Student: The target is prefoldin subunit 4 from Oomycota, possibly just one domain of it. Where does this 64-residue minibinder sit?

Target: MLAQQQEVEADVRKEDQLRINEFGRNNASLHEIREQKKALKDKLDTLDDANTDLMMGEGDNVQLFIGESFVEASEDFAQEYLEKRVEEANAELKKLQAEESKLEARQAALKKVLYGRFGQSINLEDS

Starting binder: GLIFAENREELRRIAEEKAKEKGMEIWRIYYDPEPFSDDYTLVNVWLIDPKTGNFRIVQIFLRR

Here is the predicted structure of the unmutated complex.
Amino acid sequence: MLAQQQEVEADVRKEDQLRINEFGRNNASLHEIREQKKALKDKLDTLDDANTDLMMGEGDNVQLFIGESFVEASEDFAQEYLEKRVEEANAELKKLQAEESKLEARQAALKKVLYGRFGQSINLEDS
Amino acid sequence: GLIFAENREELRRIAEEKAKEKGMEIWRIYYDPEPFSDDYTLVNVWLIDPKTGNFRIVQIFLRR
């Protein structure tokens, strides 16, 4: 009983602690990235609804919600505005997806080393 | 998701709850000295089953 705990204590290296620390920090980064991706996907859904409403309209002028105000604009301006907003959101989403994949690969690599060292004795929680 | 604590007292309470939940004992609490953010410090709570030597790391973000 005490010998098992002492055996684990003697086997843990500084490098193992540094890897565990990095794993925890990367979990926080992944959590933030996933929250940002969720917000962007919701934004894209809102923009898709706005594009649908624009296509169903017959007027030349529409109301755009910019900041906290509605601004009257031509249908052509509104189409360009929404297209640019969609382009910006998709570009940021692609960037976040690349960052997420890089961190997930790093997390897998850290787990492989730590579980290789400790086998079934260690348990790490993902984000 | 992530686990947050507002102060060291809450950190201790969470660690004790996790230990009880897992049927384990608090072995060590390490504060990561490397800066993580302006708002939080990463804390590694090591839980261990003294009979088997199996251990689990509970990572908690403590408000600075």
């Amino acid at each position: 009983m005490l010998a098992q705990q002492q055996e684990v204590e003697a086997d843990v290296r500084k490098e193992d602690q540094l890897r565990i620390n990095e794993f925890g920090r990367n979990n926080a980064s992944l959590h933030e990235i996933r929250e940002q991706k969720k917000a962007l996907k919701d934004k894209l859904d809102t923009l898709d609804d706005a594009n649908t409403d624009l296509m169903m309209g017959e007027g030349d002028n529409v109301q755009l919600f910019i900041g906290e105000s509605f601004v009257e604009a031509s249908e052509d301006f509104a189409q360009e505005y929404l297209e640019k907003r969609v382009e910006e959101a998709n570009a940021e989403l692609k960037k976040l997806q690349a960052e997420e994949s890089k961190l997930e690969a790093r997390q897998a690599a850290l787990k492989k080393v730590l579980y290789g060292r400790f086998g079934q004795s260690i348990n790490l929680e993902d984000s | 998701g992530l686990i947050f604590a507002e102060n060291r007292e809450e950190l201790r309470r969470i660690a004790e709850e996790k230990a009880k939940e897992k049927g384990m004992e608090i072995w060590r609490i390490y504060y990561d000295p490397e800066p993580f953010s302006d708002d939080y410090t990463l804390v590694n709570v090591w839980l261990i089953d003294p009979k088997t030597g199996n251990f689990r790391i509970v990572q908690i973000f403590l408000r600075r």

Tutor: It lays its strands across helices near the target's N-terminus and alongside a loop near the C-terminus. All structures and binding outcomes here are computed predictions, not measurements.

Student: What comes of mutating the binder's leucine 2 to isoleucine and phenylalanine 36 to leucine? Both loop residues touch target Ala28, and Leu2 also meets His31.

Tutor: Expected affinity is about the same, so neither is kept. Ile2 touches target Asn27, His31 and Ser127, and Leu36 meets Arg25 and Ala28. These loops seem to tolerate other hydrophobic shapes.

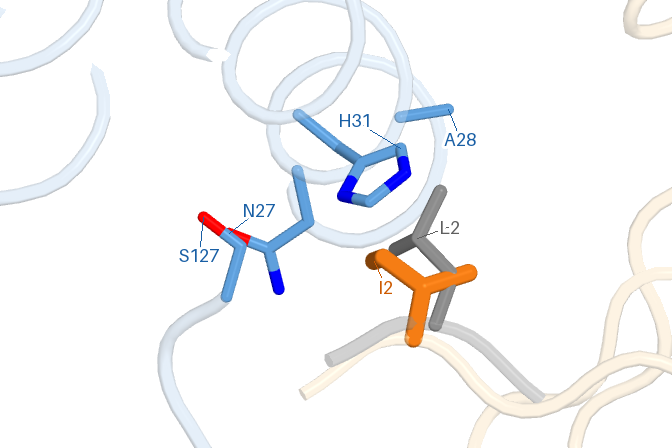
Leucine 2 to isoleucine near target Asn27, Ala28 and His31, with the old side chain gray, the new orange and target residues blue. The close-ups each come from a single predicted structure, whose polar contacts are dashed; the discussion ignores those that don't recur across predictions.

Student: And arginine 28 to lysine, in strand 2? The arginine only grazes target Glu9.

Tutor: No real change is predicted, and arginine stays. Lysine keeps the charge and merely brushes target Gln17, suggesting a peripheral position.

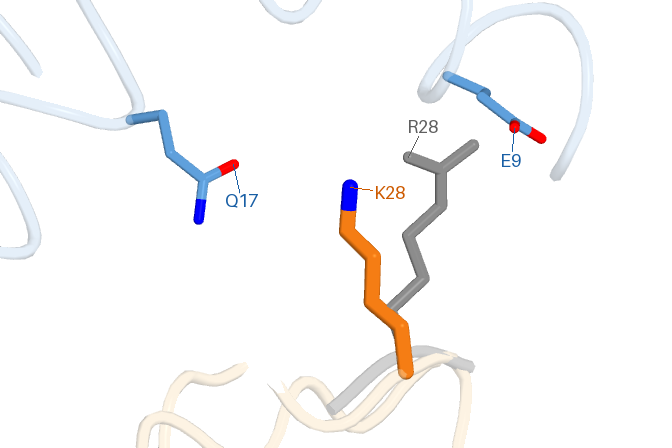
Arginine 28 to lysine, with target Glu9 and Gln17.

Student: Its neighbor rests against target Val8 and Glu9. What about tryptophan 27 to isoleucine?

Tutor: This variant is expected to bind similarly and is set aside. Ile27 touches target Gln5 and Val8 and makes a backbone hydrogen bond to Gln5, perhaps offsetting the lost ring.

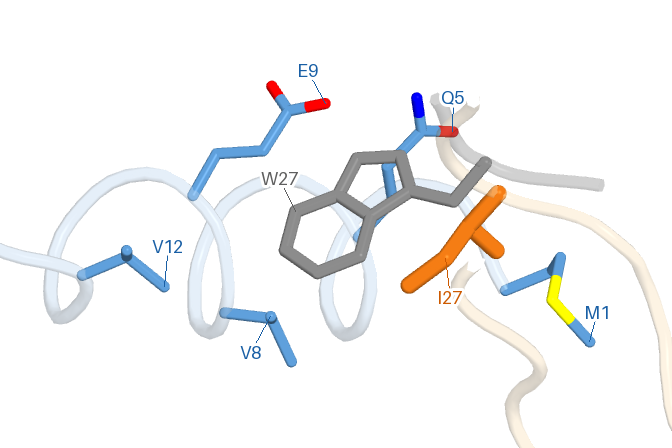
Tryptophan 27 to isoleucine, with target Gln5, Val8 and Glu9.

Student: On the same strand, what about tyrosine 30 to valine? The tyrosine lies against target Gln17.

Tutor: That is expected to enhance affinity, giving the best design so far. Val30 still touches Gln17, and binder Asp32 gains a hydrogen bond to target Asn21. Valine favors strands, so it may support the sheet while preserving the contact.

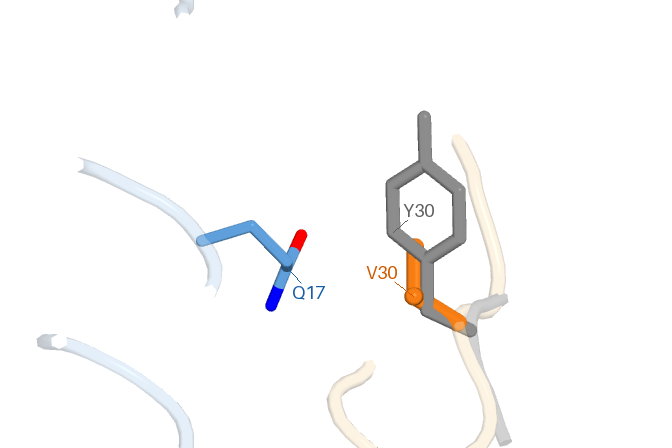
Tyrosine 30 to valine beside target Gln17.

Student: Building on that, leucine 42 to valine? This strand 3 residue contacts target Asn21 and Gly24.

Tutor: Predicted binding holds level, so leucine remains. Val42 meets target Gly24 and Arg25, while hydrogen bonds elsewhere are both gained and lost, apparently an even trade.

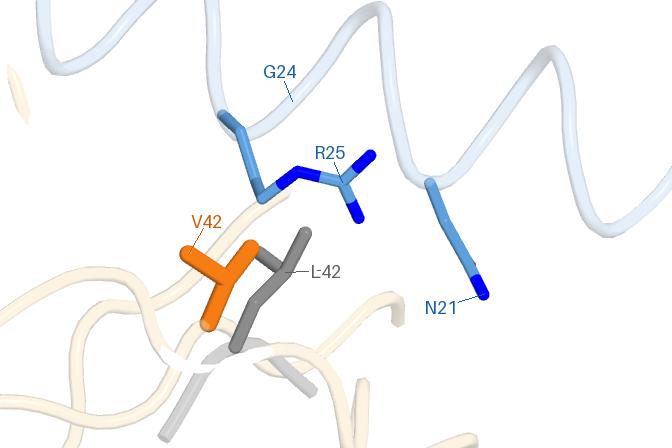
Leucine 42 to valine, with target Asn21, Gly24 and Arg25.

Student: In strand 4, take arginine 56 to glutamate with isoleucine 57 to leucine. Arg56 hydrogen-bonds to target Asn123 and forms a salt bridge with Glu125. Ile57 touches target Ile20 and Leu124 and pairs backbones with Asn123.

Tutor: The pair is expected to reduce affinity and is dropped. Glu56 only touches Asn123, Leu57 retains only Ile20, and binder Phe55 also loses its backbone bond to Asn123. Repulsion from Glu125 or disturbed strand pairing could be responsible, but the mutations cannot be separated.

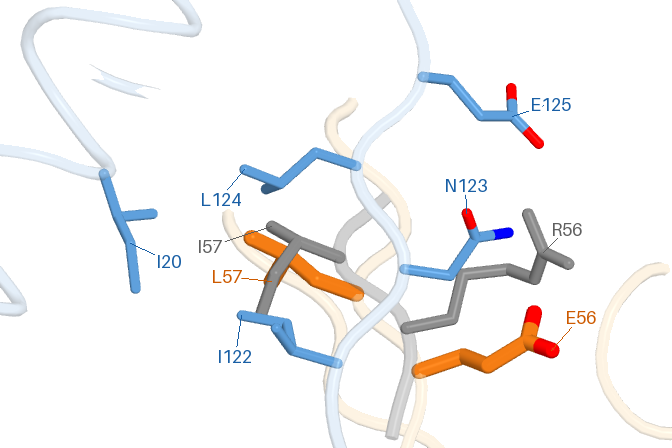
Arginine 56 to glutamate and isoleucine 57 to leucine, with target Ile20, Asn123, Leu124 and Glu125.

Student: How about tryptophan 27 to serine with leucine 42 to tyrosine? Trp27 contacts target Val8 and Glu9, and Leu42 contacts Asn21 and Gly24.

Tutor: This is expected to be a far weaker binder and is discarded. It cannot be placed reliably on the target, so contacts offer no explanation. Serine may remove too much hydrophobic surface, or tyrosine may crowd the helix.

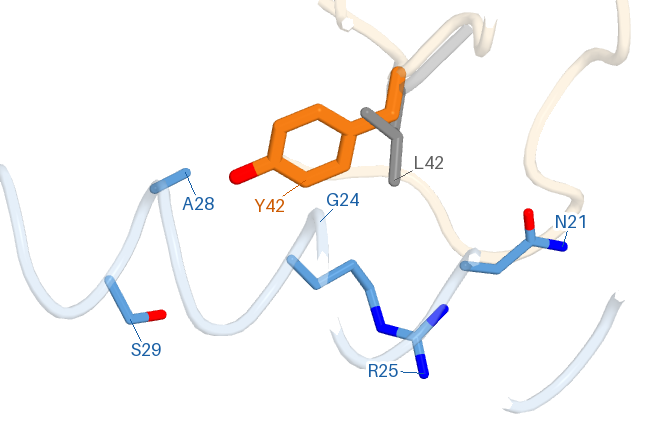
Leucine 42 to tyrosine, with target Asn21, Gly24 and Arg25.

Student: What about isoleucine 57 to methionine alone, where isoleucine meets target Ile20, Asn123 and Leu124?

Tutor: Expected affinity falls sharply, so isoleucine stays. Methionine touches Ile20 but loses Leu124 and the backbone bond to Asn123, as leucine does. Isoleucine's branching next to the backbone probably helps hold the strand in its pairing shape.

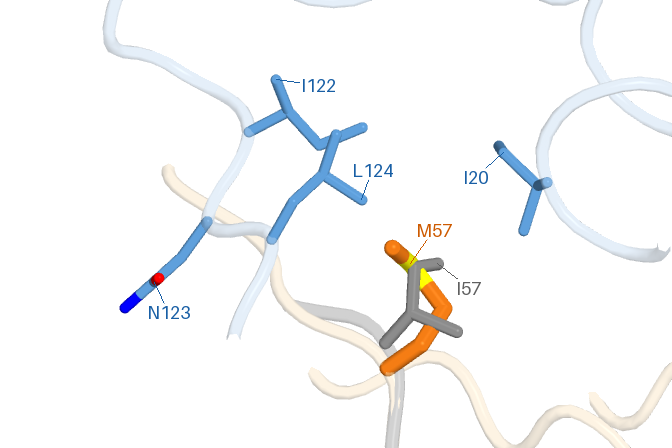
Isoleucine 57 to methionine, with target Ile20, Asn123 and Leu124.

Student: And glycine 53 to phenylalanine? This strand 4 glycine hardly reaches target Gln4, Val8 and Ser121.

Tutor: Predicted affinity is essentially unchanged, and glycine is retained. The ring reaches target Met1, Gln4 and Gln5, but binder Ile48 and Pro50 lose contacts nearby, which may cancel the gain.

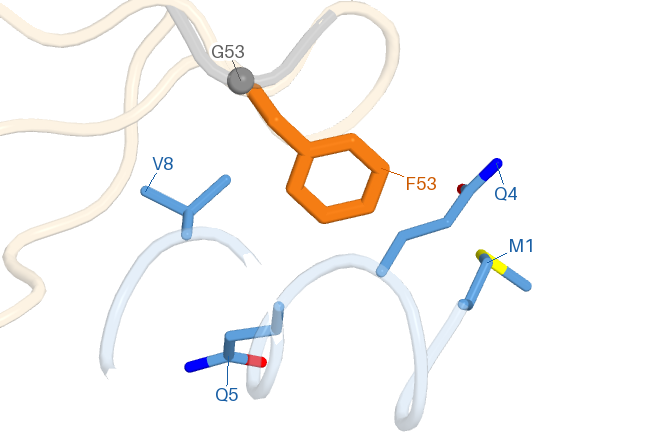
Glycine 53 to phenylalanine, with target Met1, Gln4 and Gln5.

Student: What of arginine 28 to phenylalanine with arginine 56 to methionine? Arg28 skims target Val12 and Gln17, while Arg56 bonds with Asn123 and Glu125.

Tutor: A weaker binder is expected, so both arginines stay. Phe28 finds no stable contact, and Met56 touches Asn123 and Glu125 without the polar bonds. Both variants lacking Arg56 suggest its charge helps, though neither isolates it.

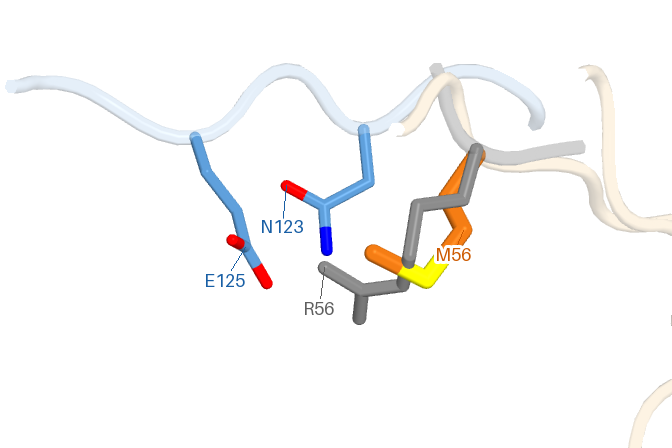
Arginine 56 to methionine beside target Asn123 and Glu125.

Student: Asparagine 54 to lysine? In strand 4, the asparagine just brushes target Gln120 and Ser121.

Tutor: Binding is expected to be comparable, and the mutation is left out. Lysine rests on Ser121 but finds no salt bridge, so its charge probably adds little.

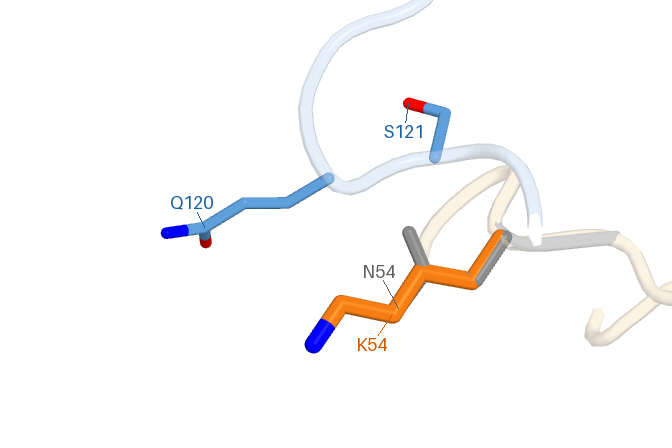
Asparagine 54 to lysine, with target Gln120 and Ser121.

Student: Further along, binder Gln59 hydrogen-bonds to the backbone of target Ile20. What does glutamine 59 to isoleucine do?

Tutor: It is expected to reduce affinity greatly and is rejected. Ile59 touches target Gly24, but its side chain cannot hydrogen-bond. Binder Trp27 also loses target Val8, and binder Phe55 loses Phe118, so a branched, nonpolar group here may unsettle the wider fit.

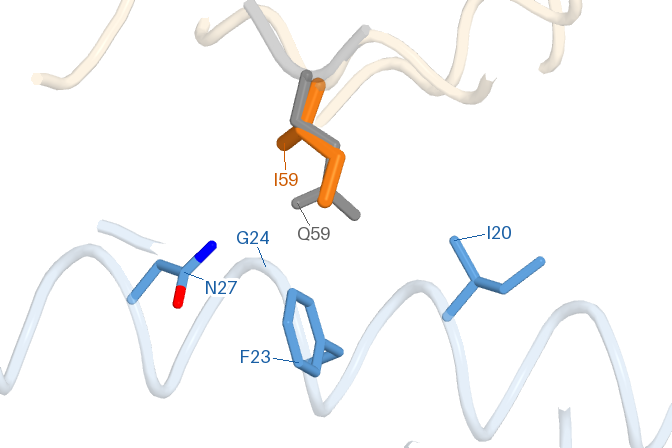
Glutamine 59 to isoleucine, with target Ile20, Gly24 and Asn27.

Student: And glutamine 59 to asparagine, starting from that same bond to Ile20?

Tutor: This is expected to be a stronger binder and becomes the best design so far. Asn59 gives up that bond too, touching target Ser127 instead. Salt bridges form from binder Lys22 to target Asp126 and from binder Glu34 to target Arg25, though some hydrogen bonds disappear. A shorter, still polar side chain may let the surfaces settle together.

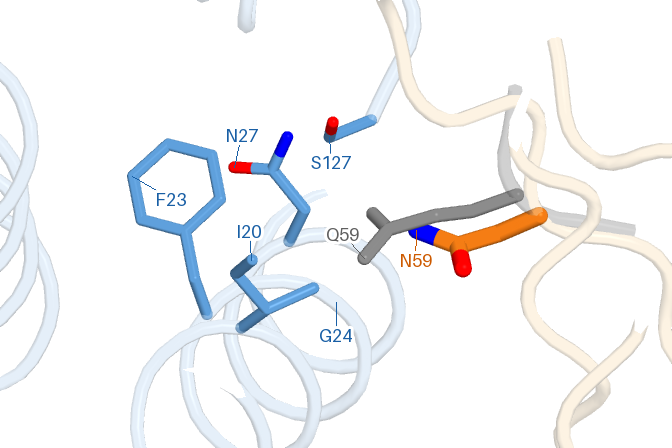
Glutamine 59 to asparagine, with target Ile20, Asn27 and Ser127.

Student: From there, phenylalanine 55 to tyrosine? This strand 4 residue nestles among target Val8, Phe118, Ser121 and Ile122, pairing backbones with Ser121 and Asn123.

Tutor: Affinity is expected to drop, so phenylalanine stays. The backbone bonds survive, but the binder shifts and the ring keeps only Ile122. The added hydroxyl probably fits poorly in this largely hydrophobic pocket.

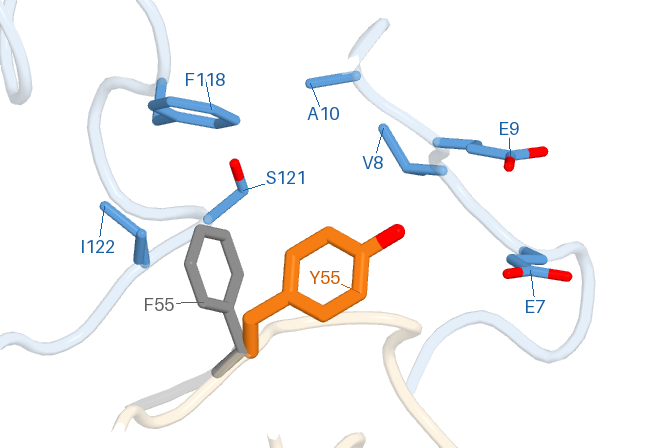
Phenylalanine 55 to tyrosine, with target Val8, Phe118, Ser121 and Ile122.

Student: Consider phenylalanine 36 to leucine with asparagine 44 to phenylalanine. Phe36 now touches target Arg25, Ala28 and Glu32, and Asn44, in strand 3, hydrogen-bonds to target Gln17.

Tutor: The prediction is for similar affinity, and neither is adopted. Phe44 lies against target Asn21 and Gly24, while Leu36 makes only faint contact and binder Glu34 loses its salt bridge. Gains and losses may balance.

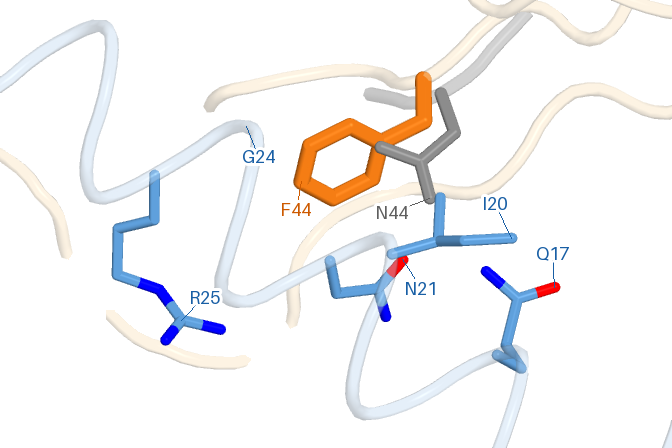
Asparagine 44 to phenylalanine, with target Gln17, Asn21 and Gly24.

Student: How does asparagine 54 to lysine fare with Asn59 in place? Asn54 still grazes target Gln120 and Ser121.

Tutor: Again expected affinity scarcely moves, and asparagine remains. Lysine contacts Ser121, and binder Lys22 loses its bridge to target Asp126, suggesting that bridge is dispensable.

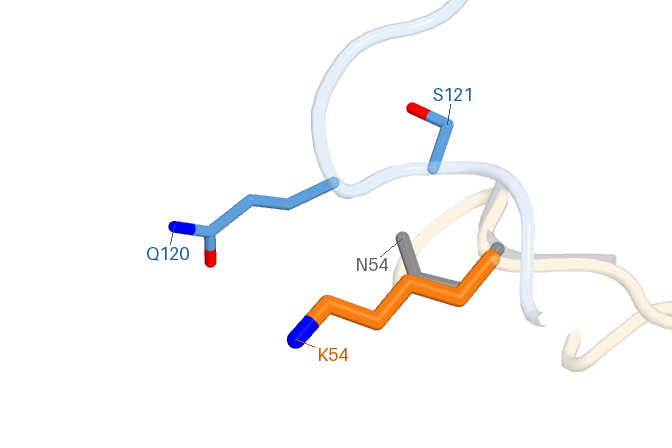
Asparagine 54 to lysine near target Gln120 and Ser121.

Student: What about leucine 2 to valine, in the binder loop touching target Ala28 and His31?

Tutor: It is expected to bind about as well, so leucine stays. Valine keeps only His31, implying that reaching Ala28 from here matters little.

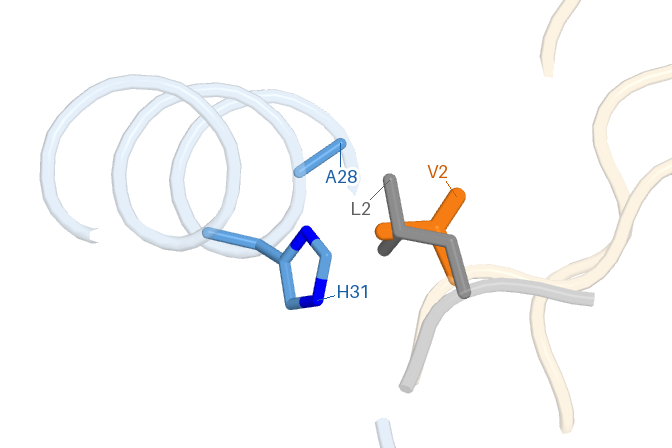
Leucine 2 to valine, with target Ala28 and His31.

Student: And lysine 51 to glutamate? That loop lysine lies against target Met1.

Tutor: The charge reversal is predicted to be neutral for binding and is not kept. Glu51 touches target Leu2 instead. Neither side chain forms a salt bridge to the target, which may explain the indifference.

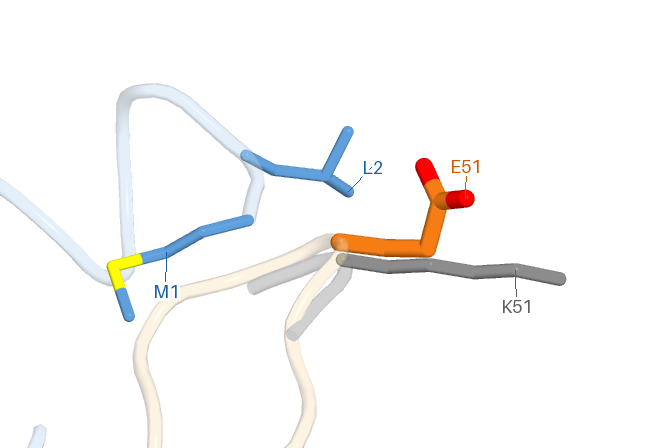
Lysine 51 to glutamate, with target Met1 and Leu2.

Student: What about tryptophan 46 to tyrosine with phenylalanine 61 to tyrosine? Trp46, in strand 3, covers target Val12, Gln17 and Ile20. Phe61, in strand 4, touches target Ala28.

Tutor: Together they are expected to enhance affinity, and both are kept. Tyr46 retains only Ile20, while Tyr61 keeps Ala28 and adds a hydrogen bond to the backbone of target Gly24. Binder Asn44 also switches its hydrogen bond from target Gln17 to Asn21. Glycine leaves the helix backbone accessible, which may suit a hydroxyl, but neither mutation can be credited alone.

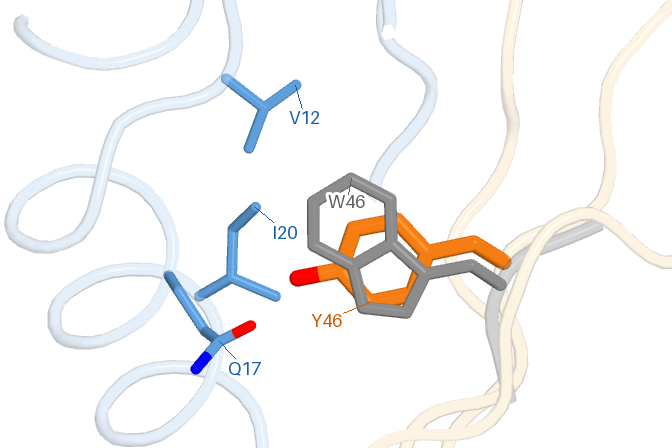
Tryptophan 46 to tyrosine, with target Val12, Gln17 and Ile20.

Student: Which design is best overall?

Tutor: That one, combining tyrosine 30 to valine, tryptophan 46 to tyrosine, glutamine 59 to asparagine and phenylalanine 61 to tyrosine. It is expected to be a far stronger binder than the start, and its interface is modeled with confidence.

Final binder: GLIFAENREELRRIAEEKAKEKGMEIWRIVYDPEPFSDDYTLVNVYLIDPKTGNFRIVNIYLRR

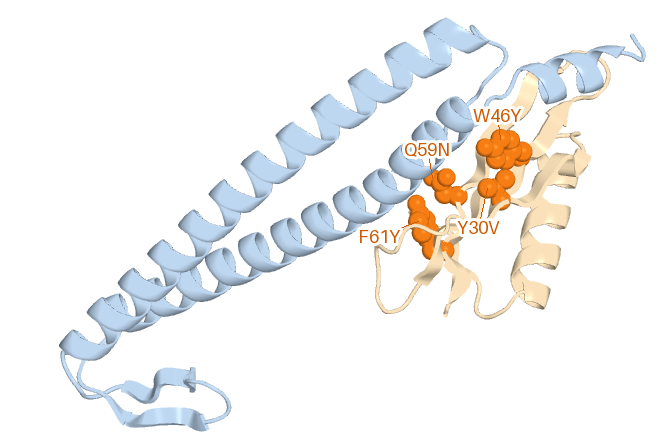
The whole final complex, with the target pale blue, the binder pale orange and side chains that differ from the start as orange spheres.

Student: So what does this target want from a binder?

Tutor: The predictions favor a strand that pairs backbones with target Ser121 and Asn123. Along it, they favor a nonpolar ring at binder position 55 against target Val8, Phe118 and Ile122, isoleucine at 57 against Ile20 and Leu124, and probably a positive charge at 56 facing Glu125.

Toward the target's helices, they favor a compact valine at binder position 30 and a short amide at 59, which in the final design hydrogen-bonds to target Asn27. Tyrosines at 46 and 61 are favored as a pair. Binder positions 27 and 42 accept smaller hydrophobic residues, while the swaps at 2, 51, 53 and 54 make little difference.

They disfavor methionine at 57, isoleucine at 59, a hydroxyl on the ring at 55, serine at 27 combined with tyrosine at 42, and the paired mutations that remove Arg56.